Shaping a minibinder against a COQ10 START domain protein

The target was a coenzyme Q-binding COQ10 START domain-containing protein from a Chloroflexota bacterium, or possibly one domain of it: MYSENRITINAPMPLIFAASANIEDWPRILPHYRYVRPRHWPDGCAVYAMSAWRNFWPVNWTSTQEVIPPDQPSGPLVRYKHVKGVTQGMDVEWSFTPTNAGILVRISHDFHPGWPLLGGWPAQLVVGRLFVENIADKTLHGIKRYVERGN

The starting design was a minibinder of 71 residues: DDDDEFTILELIAMLIFLPRLKAYAEKFDPSDPDYYDRNPFAYQFANPDNPSAEEIIAELLAELARKLAEQ

Predicted complex (target, then binder):
Amino acid sequence: MYSENRITINAPMPLIFAASANIEDWPRILPHYRYVRPRHWPDGCAVYAMSAWRNFWPVNWTSTQEVIPPDQPSGPLVRYKHVKGVTQGMDVEWSFTPTNAGILVRISHDFHPGWPLLGGWPAQLVVGRLFVENIADKTLHGIKRYVERGN
Amino acid sequence: DDDDEFTILELIAMLIFLPRLKAYAEKFDPSDPDYYDRNPFAYQFANPDNPSAEEIIAELLAELARKLAEQ
């Protein structure tokens, strides 16, 4: 299952990228985030236990993070892999593209359920799209509001 | 803000989905030392920082009733 959220942000690339990649700040700047807590992982990868609200429902997951800064040939990108929780098996990619209207920030979600019940077509469409797309949209709007306020 | 509200269809879908997830989670052995790592349902609902499954179902039913009354 695949989905994508998009927003155009009128702010300098370094500010947008920092707000997007420094996720330990998210509970401070994004009201729908409950926590982002670093965890130790065997391979030394950056790993975070995360939680956000979907209305009165808290959603919990653990995710790896790979950060490719704007000064790298293959960047700017931020990639996540959900390794624990109901969304286990989710691949997430943030891209940042300059346009005439500002920086286009795109979040792609590619969900490969980590266990058989979540592989059911109706449950995947309803829960994955309703939770994942909602939280990502609030995150993008929250980052836009945060970095544009600084202008 | 208003985008955070569930629609009637979303509420119904959630109420259908939760029993399916619970039934799957019951196939895991609670005495397994890795129970919470292997069972995505337990990872979500056995978290002491989260409302119980019963509390979530009650909120879904209350919200569904409220929205049906608005029609």
């Amino acid at each position: 299952m695949y989905s994508e959220n998009r927003i155009t942000i009128n702010a300098p690339m370094p500010l947008i990228f920092a707000a997007s990649a420094n996720i330990e700040d998210w509970p401070r700047i994004l009201p729908h985030y409950r926590y982002v807590r670093p965890r130790h992982w065997p391979d030394g990868c950056a790993v975070y236990a995360m939680s956000a609200w979907r209305n009165f429902w808290p959603v919990n997951w653990t995710s790896t993070q790979e950060v490719i800064p704007p000064d790298q040939p293959s960047g700017p990108l931020v990639r996540y892999k959900h390794v624990k929780g109901v969304t286990q098996g989710m691949d997430v990619e943030w891209s940042f593209t300059p346009t005439n209207a500002g920086i286009l920030v795109r979040i792609s979600h590619d969900f490969h359920p980590g266990w058989p019940l979540l592989g059911g077509w109706p449950a995947q469409l309803v829960v994955g799209r309703l939770f994942v797309e909602n939280i990502a949209d609030k995150t993008l709007h929250g980052i836009k509001r945060y970095v544009e306020r600084g202008n | 803000d208003d985008d955070d509200e569930f629609t009637i269809l979303e509420l119904i879908a959630m109420l259908i989905f939760l029993p399916r997830l619970k039934a799957y989670a019951e196939k895991f052995d609670p005495s397994d030392p890795d129970y919470y790592d292997r069972n995505p349902f337990a990872y979500q609902f056995a978290n002491p920082d989260n409302p119980s499954a019963e509390e979530i179902i009650a909120e879904l039913l209350a919200e569904l009733a409220r929205k049906l009354a608005e029609q």

The target site combined hydrophobic residues, including W57, W115 and L130, with polar ones, including R54, N60, T62 and K84. The binder met it with three helices and their adjoining loops. All structures and effects here were computed, and none was measured in a laboratory. Each mutant was compared with the template, the best design so far, and all mutations were in the binder.

The first mutant combined P51G and E59P. Loop residue P51 had rested on target P58, and E59, in helix 3, on target F56. Computed binding was essentially unaltered, so the template stayed. Glycine gave up the contact while the new proline kept its partner, suggesting that neither original side chain was essential.

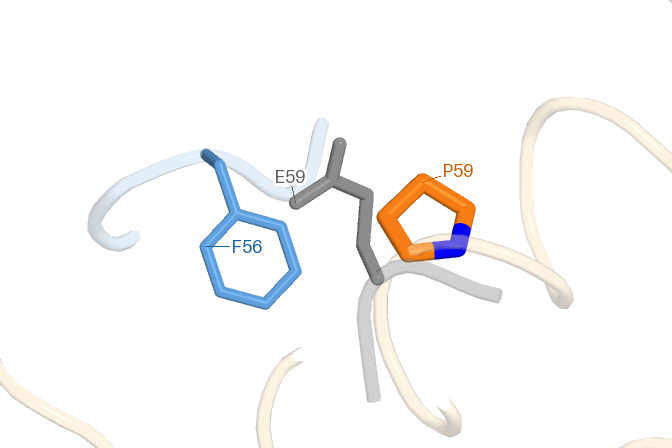
E59P beside target F56, with the old side chain gray, the new one orange and the target blue. The close-ups each come from a single predicted structure, whose polar contacts are dashed; the text counts only contacts that most of the models share.

D3N changed a loop residue with no steady contact, while F17Y changed a helix 1 ring lying against target A123 and V127. Predicted binding held steady, and neither was kept. N3 grazed target N134 and Y17 retained target V127, so the added hydroxyl seemed tolerable.

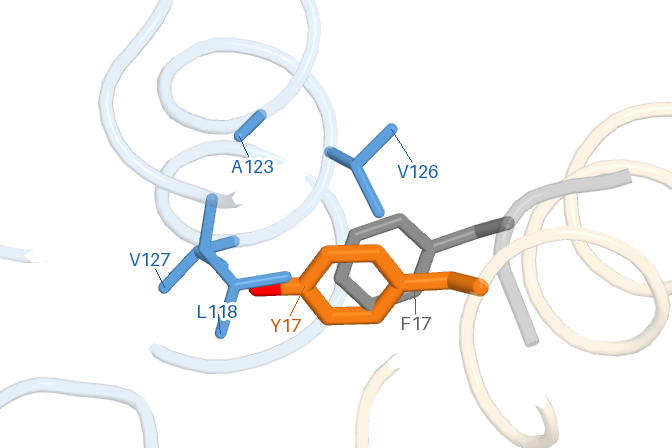
F17Y with target L118, A123, V126 and V127.

R20V and Y24V both lay in helix 1, where R20 had no regular partner and Y24 covered target W115 and P116. The predicted outcome for engagement was no real change, leaving the template in place. V20 remained free, and V24 met target L118, perhaps offsetting the lost ring contacts.

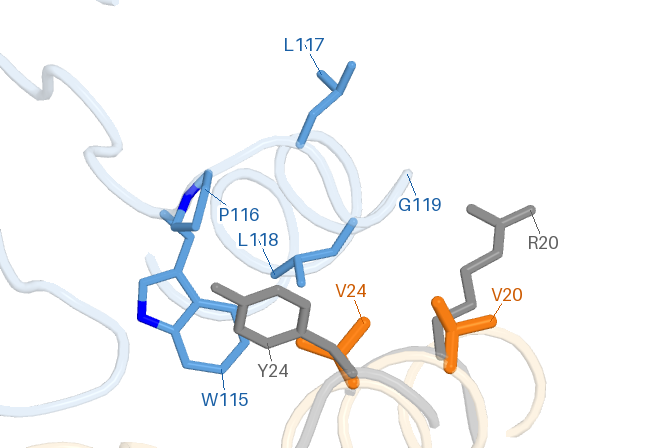
Y24V and R20V with target W115, P116 and L118.

P19A replaced a helix 1 proline that made no lasting target contact. Tighter binding was computed, and this mutant became the template. Alanine made no contact either, although binder F17 now reached target V86. Proline lacks the amide hydrogen used in helical hydrogen bonding, so its removal may have steadied the helix.

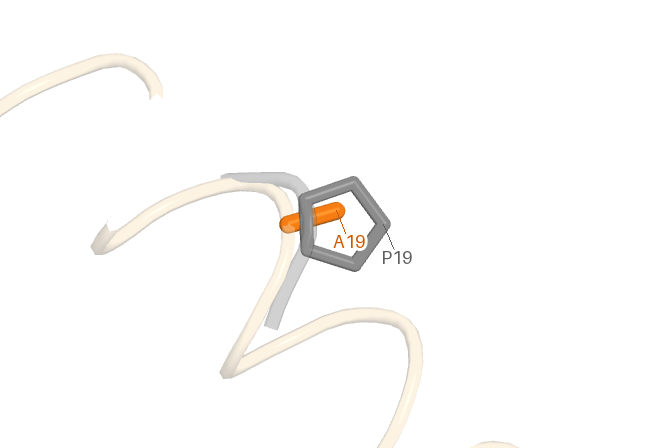
P19A, with no target residue near enough to draw.

A13L came with Q44L. A13, in helix 1, had touched target L125, and Q44, in helix 2, had hydrogen-bonded to the backbone of target P58 and N60. Predicted binding deteriorated, and the pair was dropped. L13 only brushed target V126. L44 lay against target W57 and bonded to target N60 through its own backbone, but losing glutamine's polar side chain may have been costly.

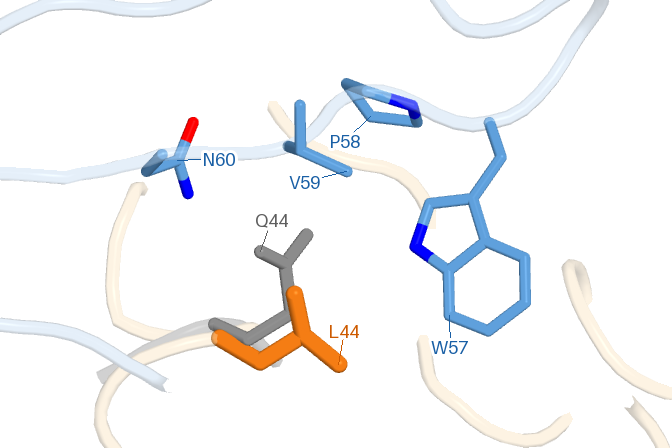
Q44L with target W57, P58, V59 and N60.

N50G removed a loop side chain that hydrogen-bonded to target R34 and leaned on target P58. The modelled outcome was little change in engagement, and the template kept asparagine. Glycine lost both contacts, which were perhaps dispensable or offset by a new backbone hydrogen bond from binder Q44 to target N60.

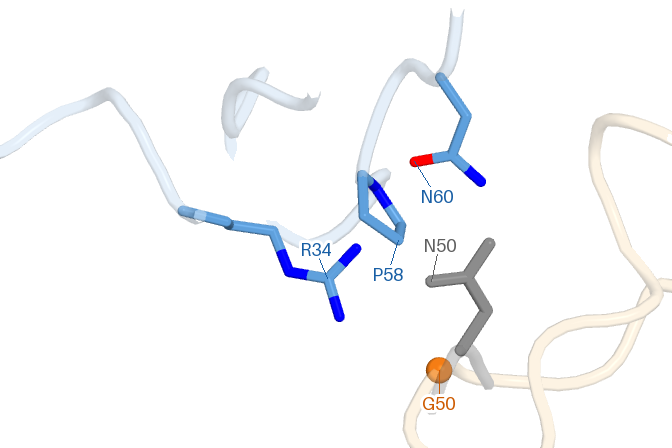
N50G with target R34, P58 and N60.

F6L altered the loop before helix 1, where the ring had rested on target R54 and N55. Computed binding was weaker, so the mutation was discarded. Leucine met target L130 instead, apparently a poor exchange.

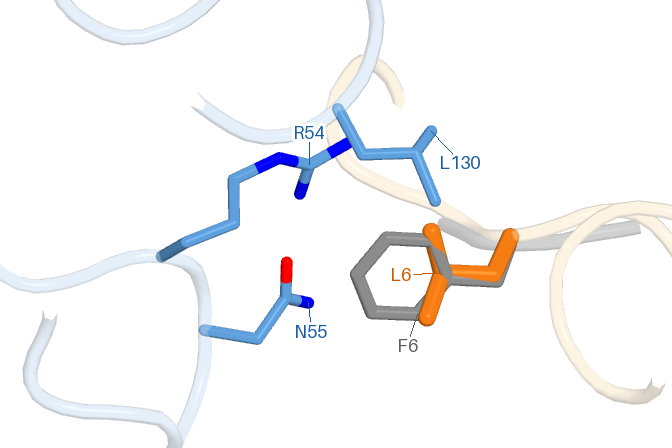
F6L with target R54, N55 and L130.

R38K changed a loop residue without a steady partner, and I56V shortened a helix 3 side chain touching target W57. Predicted binding improved over the template, and both were carried forward. K38 stayed free and V56 still touched target W57. Binder D3 gained a salt bridge to target K138 while binder D4 lost polar contacts, leaving no clear explanation for the gain.

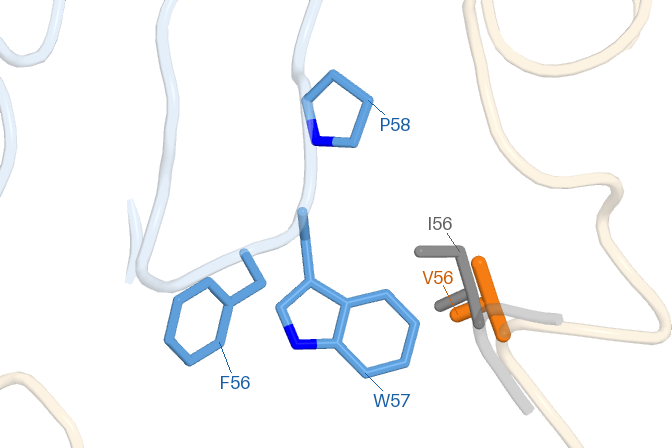
I56V with target F56, W57 and P58.

Q44I and N50H replaced two amides that between them hydrogen-bonded to target R34, P58 and N60. The predicted outcome was a loss of engagement, and neither was retained. I44 moved onto target V86, H50 kept only target P58, and binder Y43 lost its bond to target T62. Since position 50 had tolerated glycine, Q44I was the likelier cause.

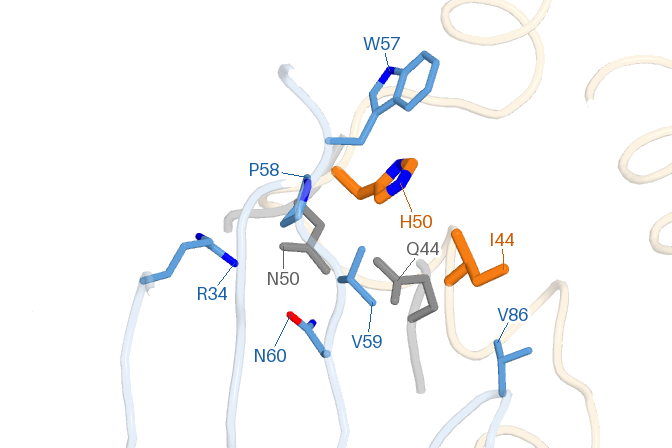
N50H and Q44I with target R34, P58, N60 and V86.

Next came R20T with Y24F. R20 had skimmed target L117, G119 and P122, while Y24 lay across target W115, P116 and L117. Weaker binding was computed, and the template stood. T20 had no steady partner, F24 lost target L117, and binder F17 left target W115. Valines had been tolerated at both positions, so these contacts offered no simple explanation.

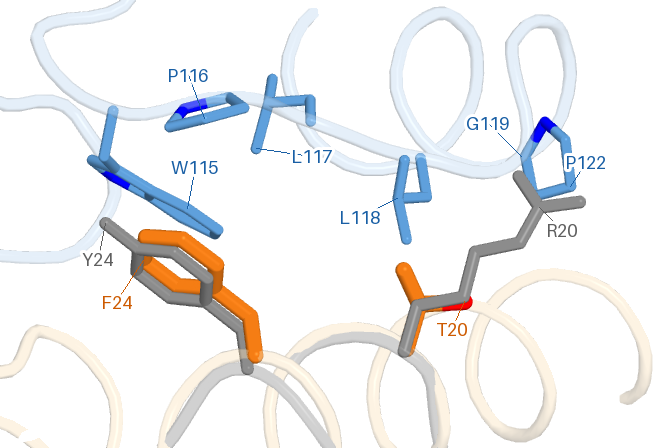
Y24F and R20T with target W115, P116, L117 and P122.

L21M was paired with Y43Q. L21, in helix 1, had touched target W115. Y43, in helix 2, had nestled among target N60, W61, K84 and G85 and hydrogen-bonded to target T62. Modelled binding deteriorated, and the mutant was set aside. M21 made only glancing contacts, and Q43 just bonded to the backbone of target G85. Lost packing at either position could have been responsible.

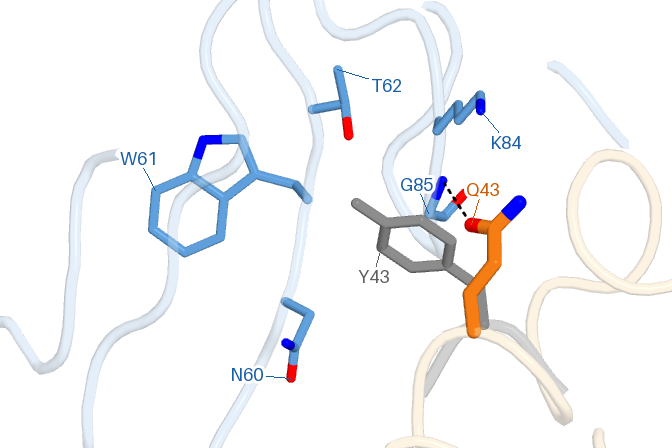
Y43Q with target N60, W61, T62, K84 and G85.

Q44F, made alone, replaced the amide that bonded to target P58 and N60. The predicted outcome was a large loss of engagement, so glutamine stayed. The ring lay against target W57, P58 and V59 but made no hydrogen bonds. Covering backbone polar groups without giving them a partner is costly, which probably outweighed the added hydrophobic contact.

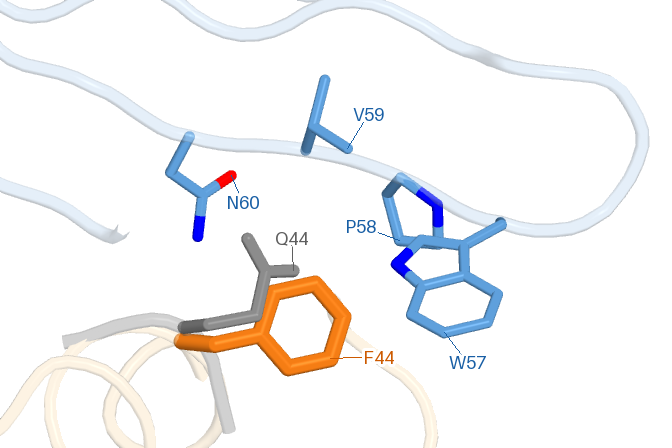
Q44F with target W57, P58, V59 and N60.

F6Y came with L60R. F6 had contacted target R54, N55 and L130, and binder L60, in helix 3, had rested on target W57. Computed binding was far weaker, and both were rejected. Y6 kept only target L130, while R60 scarcely reached the tryptophan. Added polarity may have disturbed either patch.

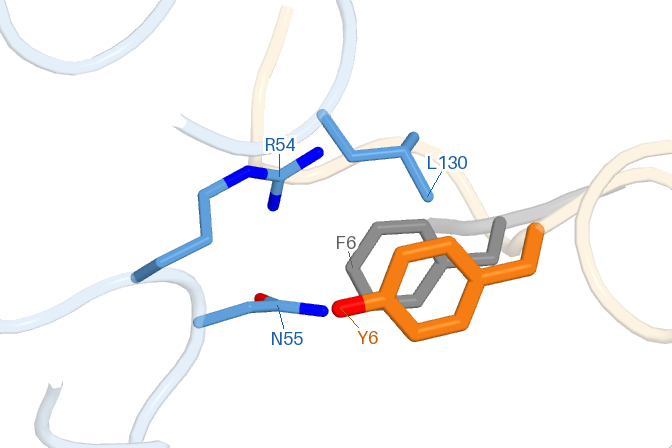
F6Y with target R54, N55 and L130.

N50Y was combined with the reversion V56I. N50 had contacted target R34, P58 and N60, and V56 target W57. Predicted binding deteriorated versus the template, which was retained. Y50 kept target R34 and P58, and I56 kept the tryptophan, but binder D49 lost its backbone bond to target R34. Either loop crowding or the reversion might have mattered.

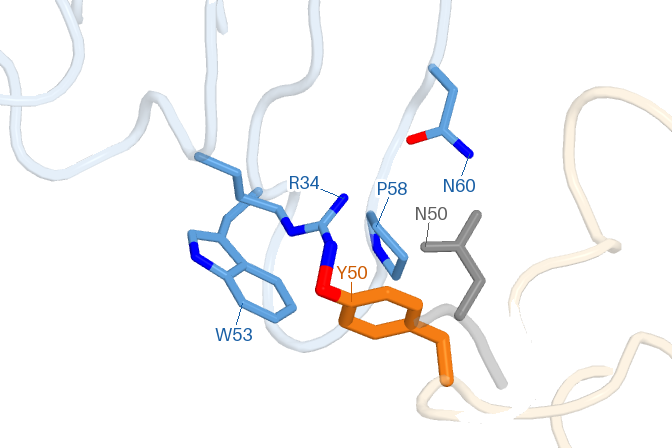
N50Y with target R34, W53, P58 and N60.

F6Y returned alongside P40M. F6 had lain on target R54, N55 and L130, and P40, in helix 2, on target V86 and W115. The modelled outcome was a large loss of engagement, and neither was adopted. Both new residues kept those partners and added others, including a hydrogen bond from Y6 to the backbone of target R54. These local contacts did not explain the loss.

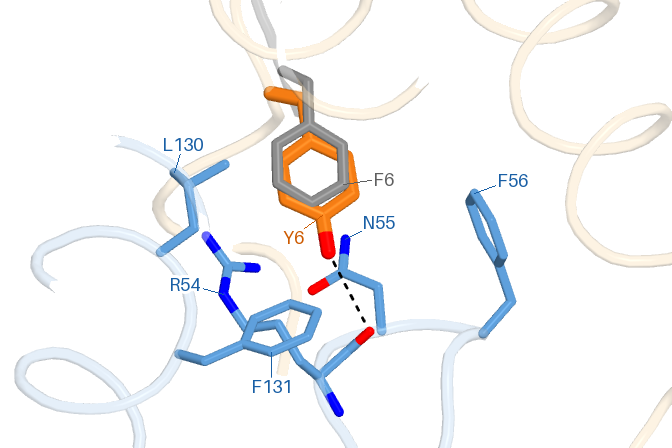
F6Y with target R54, N55, F56, L130 and F131.

F6P and R20Q replaced the same ring and the arginine that skimmed target L117, G119 and P122. Tighter binding was computed, and the pair entered the template. P6 met target W57 and L130, Q20 settled on target L118, and binder D4 regained polar bonds to target R54 and N134. Proline may have stiffened the loop in a useful shape, although neither mutation was tested alone.

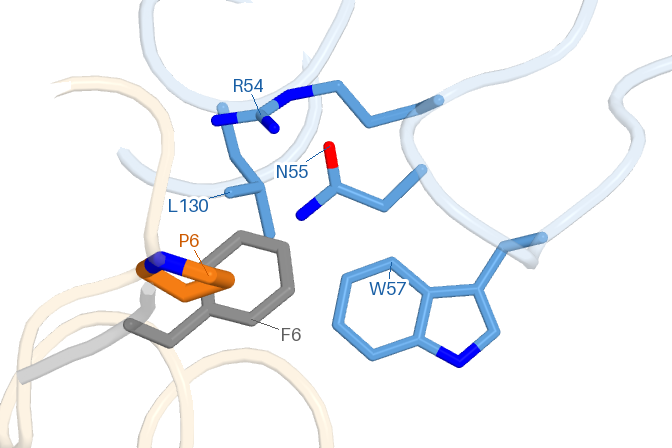
F6P with target R54, N55, W57 and L130.

L9A and L21A trimmed two helix 1 leucines, the first lying on target W121 and L125, the second on target W115. Predicted binding deteriorated, so both leucines stayed. A9 hardly reached target L125 and A21 had no steady contact, suggesting that alanine was too short at one or both positions.

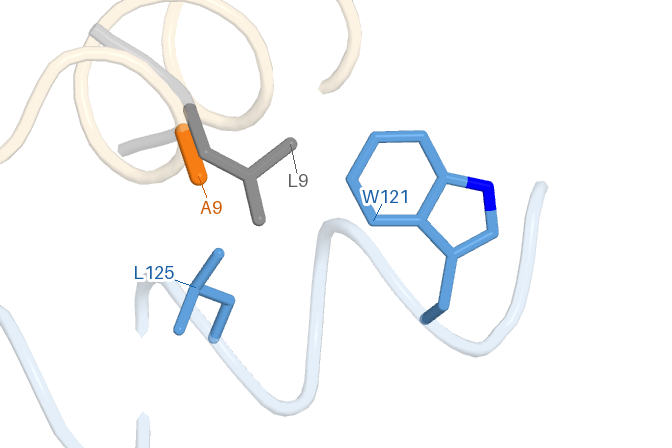
L9A with target W121 and L125.

E10R accompanied Y43F. E10, in helix 1, had lain against target L125 and L130, while Y43 sat by target W61 and K84 and bonded to target T62. The predicted outcome was a large loss of engagement, and the pair was dropped. The binder could not be placed reliably, so no new contacts could be read. Charge reversal near target R54 was one possible cause.

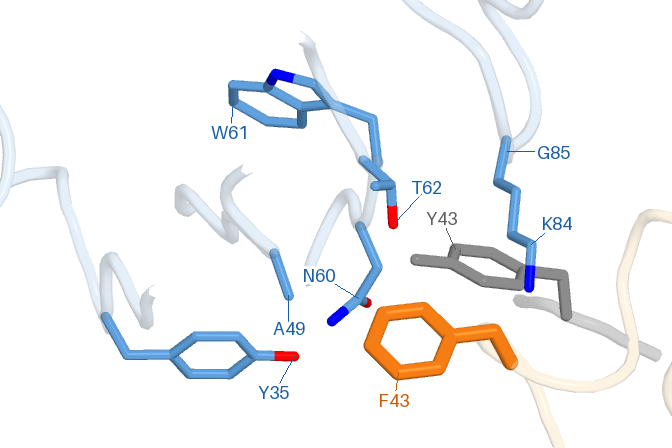
Y43F with target Y35, N60, W61, T62 and K84.

Y43F was also paired with P51L, changing the tyrosine bonded to target T62 and the proline resting on target P58. Computed binding was weaker, and the template remained. F43 preserved the ring packing without the hydrogen bond, while L51 only grazed target F56, W57 and P58. Position 51 had tolerated glycine, which pointed toward the missing hydroxyl, though leucine's bulk could also have hurt.

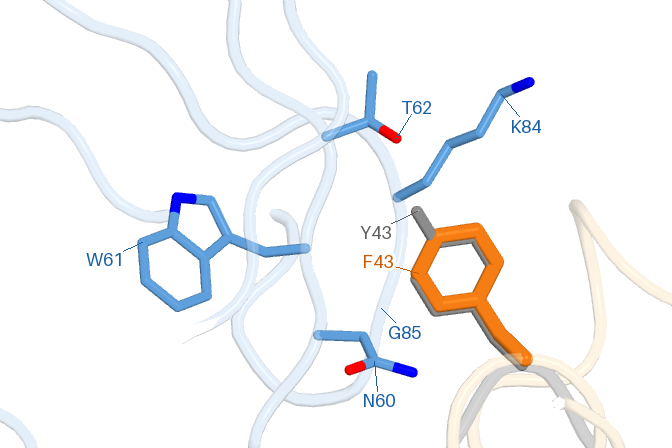
Y43F with target N60, W61, T62, K84 and G85.

The best design carried F6P, P19A, R20Q, R38K and I56V. Its interface was modelled with confidence, and its predicted binding was far better than that of the starting design.

Its sequence was: DDDDEPTILELIAMLIFLAQLKAYAEKFDPSDPDYYDKNPFAYQFANPDNPSAEEVIAELLAELARKLAEQ

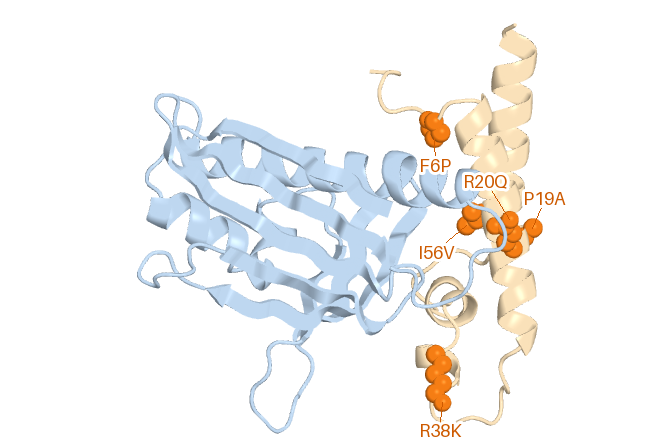
The final complex, with the target pale blue, the binder pale orange and the changed side chains as orange spheres.

The predictions favored a hydrophobic face on helix 1, with binder L9, A13, M14, F17 and L21 covering the target surface from W115 to F131, along with binder L60 against target W57. They also favored well-placed polar groups: the amide of binder Q44 on the backbone of target P58 and N60, the ring and hydroxyl of binder Y43 at target W61 and T62, and acidic binder D4 by target R54 and K138. Alanine was preferred to proline at binder position 19, while P6 with Q20, and K38 with V56, were supported only as pairs.

The clearest changes to avoid in the binder were a hydrophobic residue at position 44 and leucine at 6. Paired mutations also argued against tyrosine at 6, arginine at 10 or 60, replacing Y43, and trimming L9 and L21. Extra contacts alone did not reliably bring better predicted binding.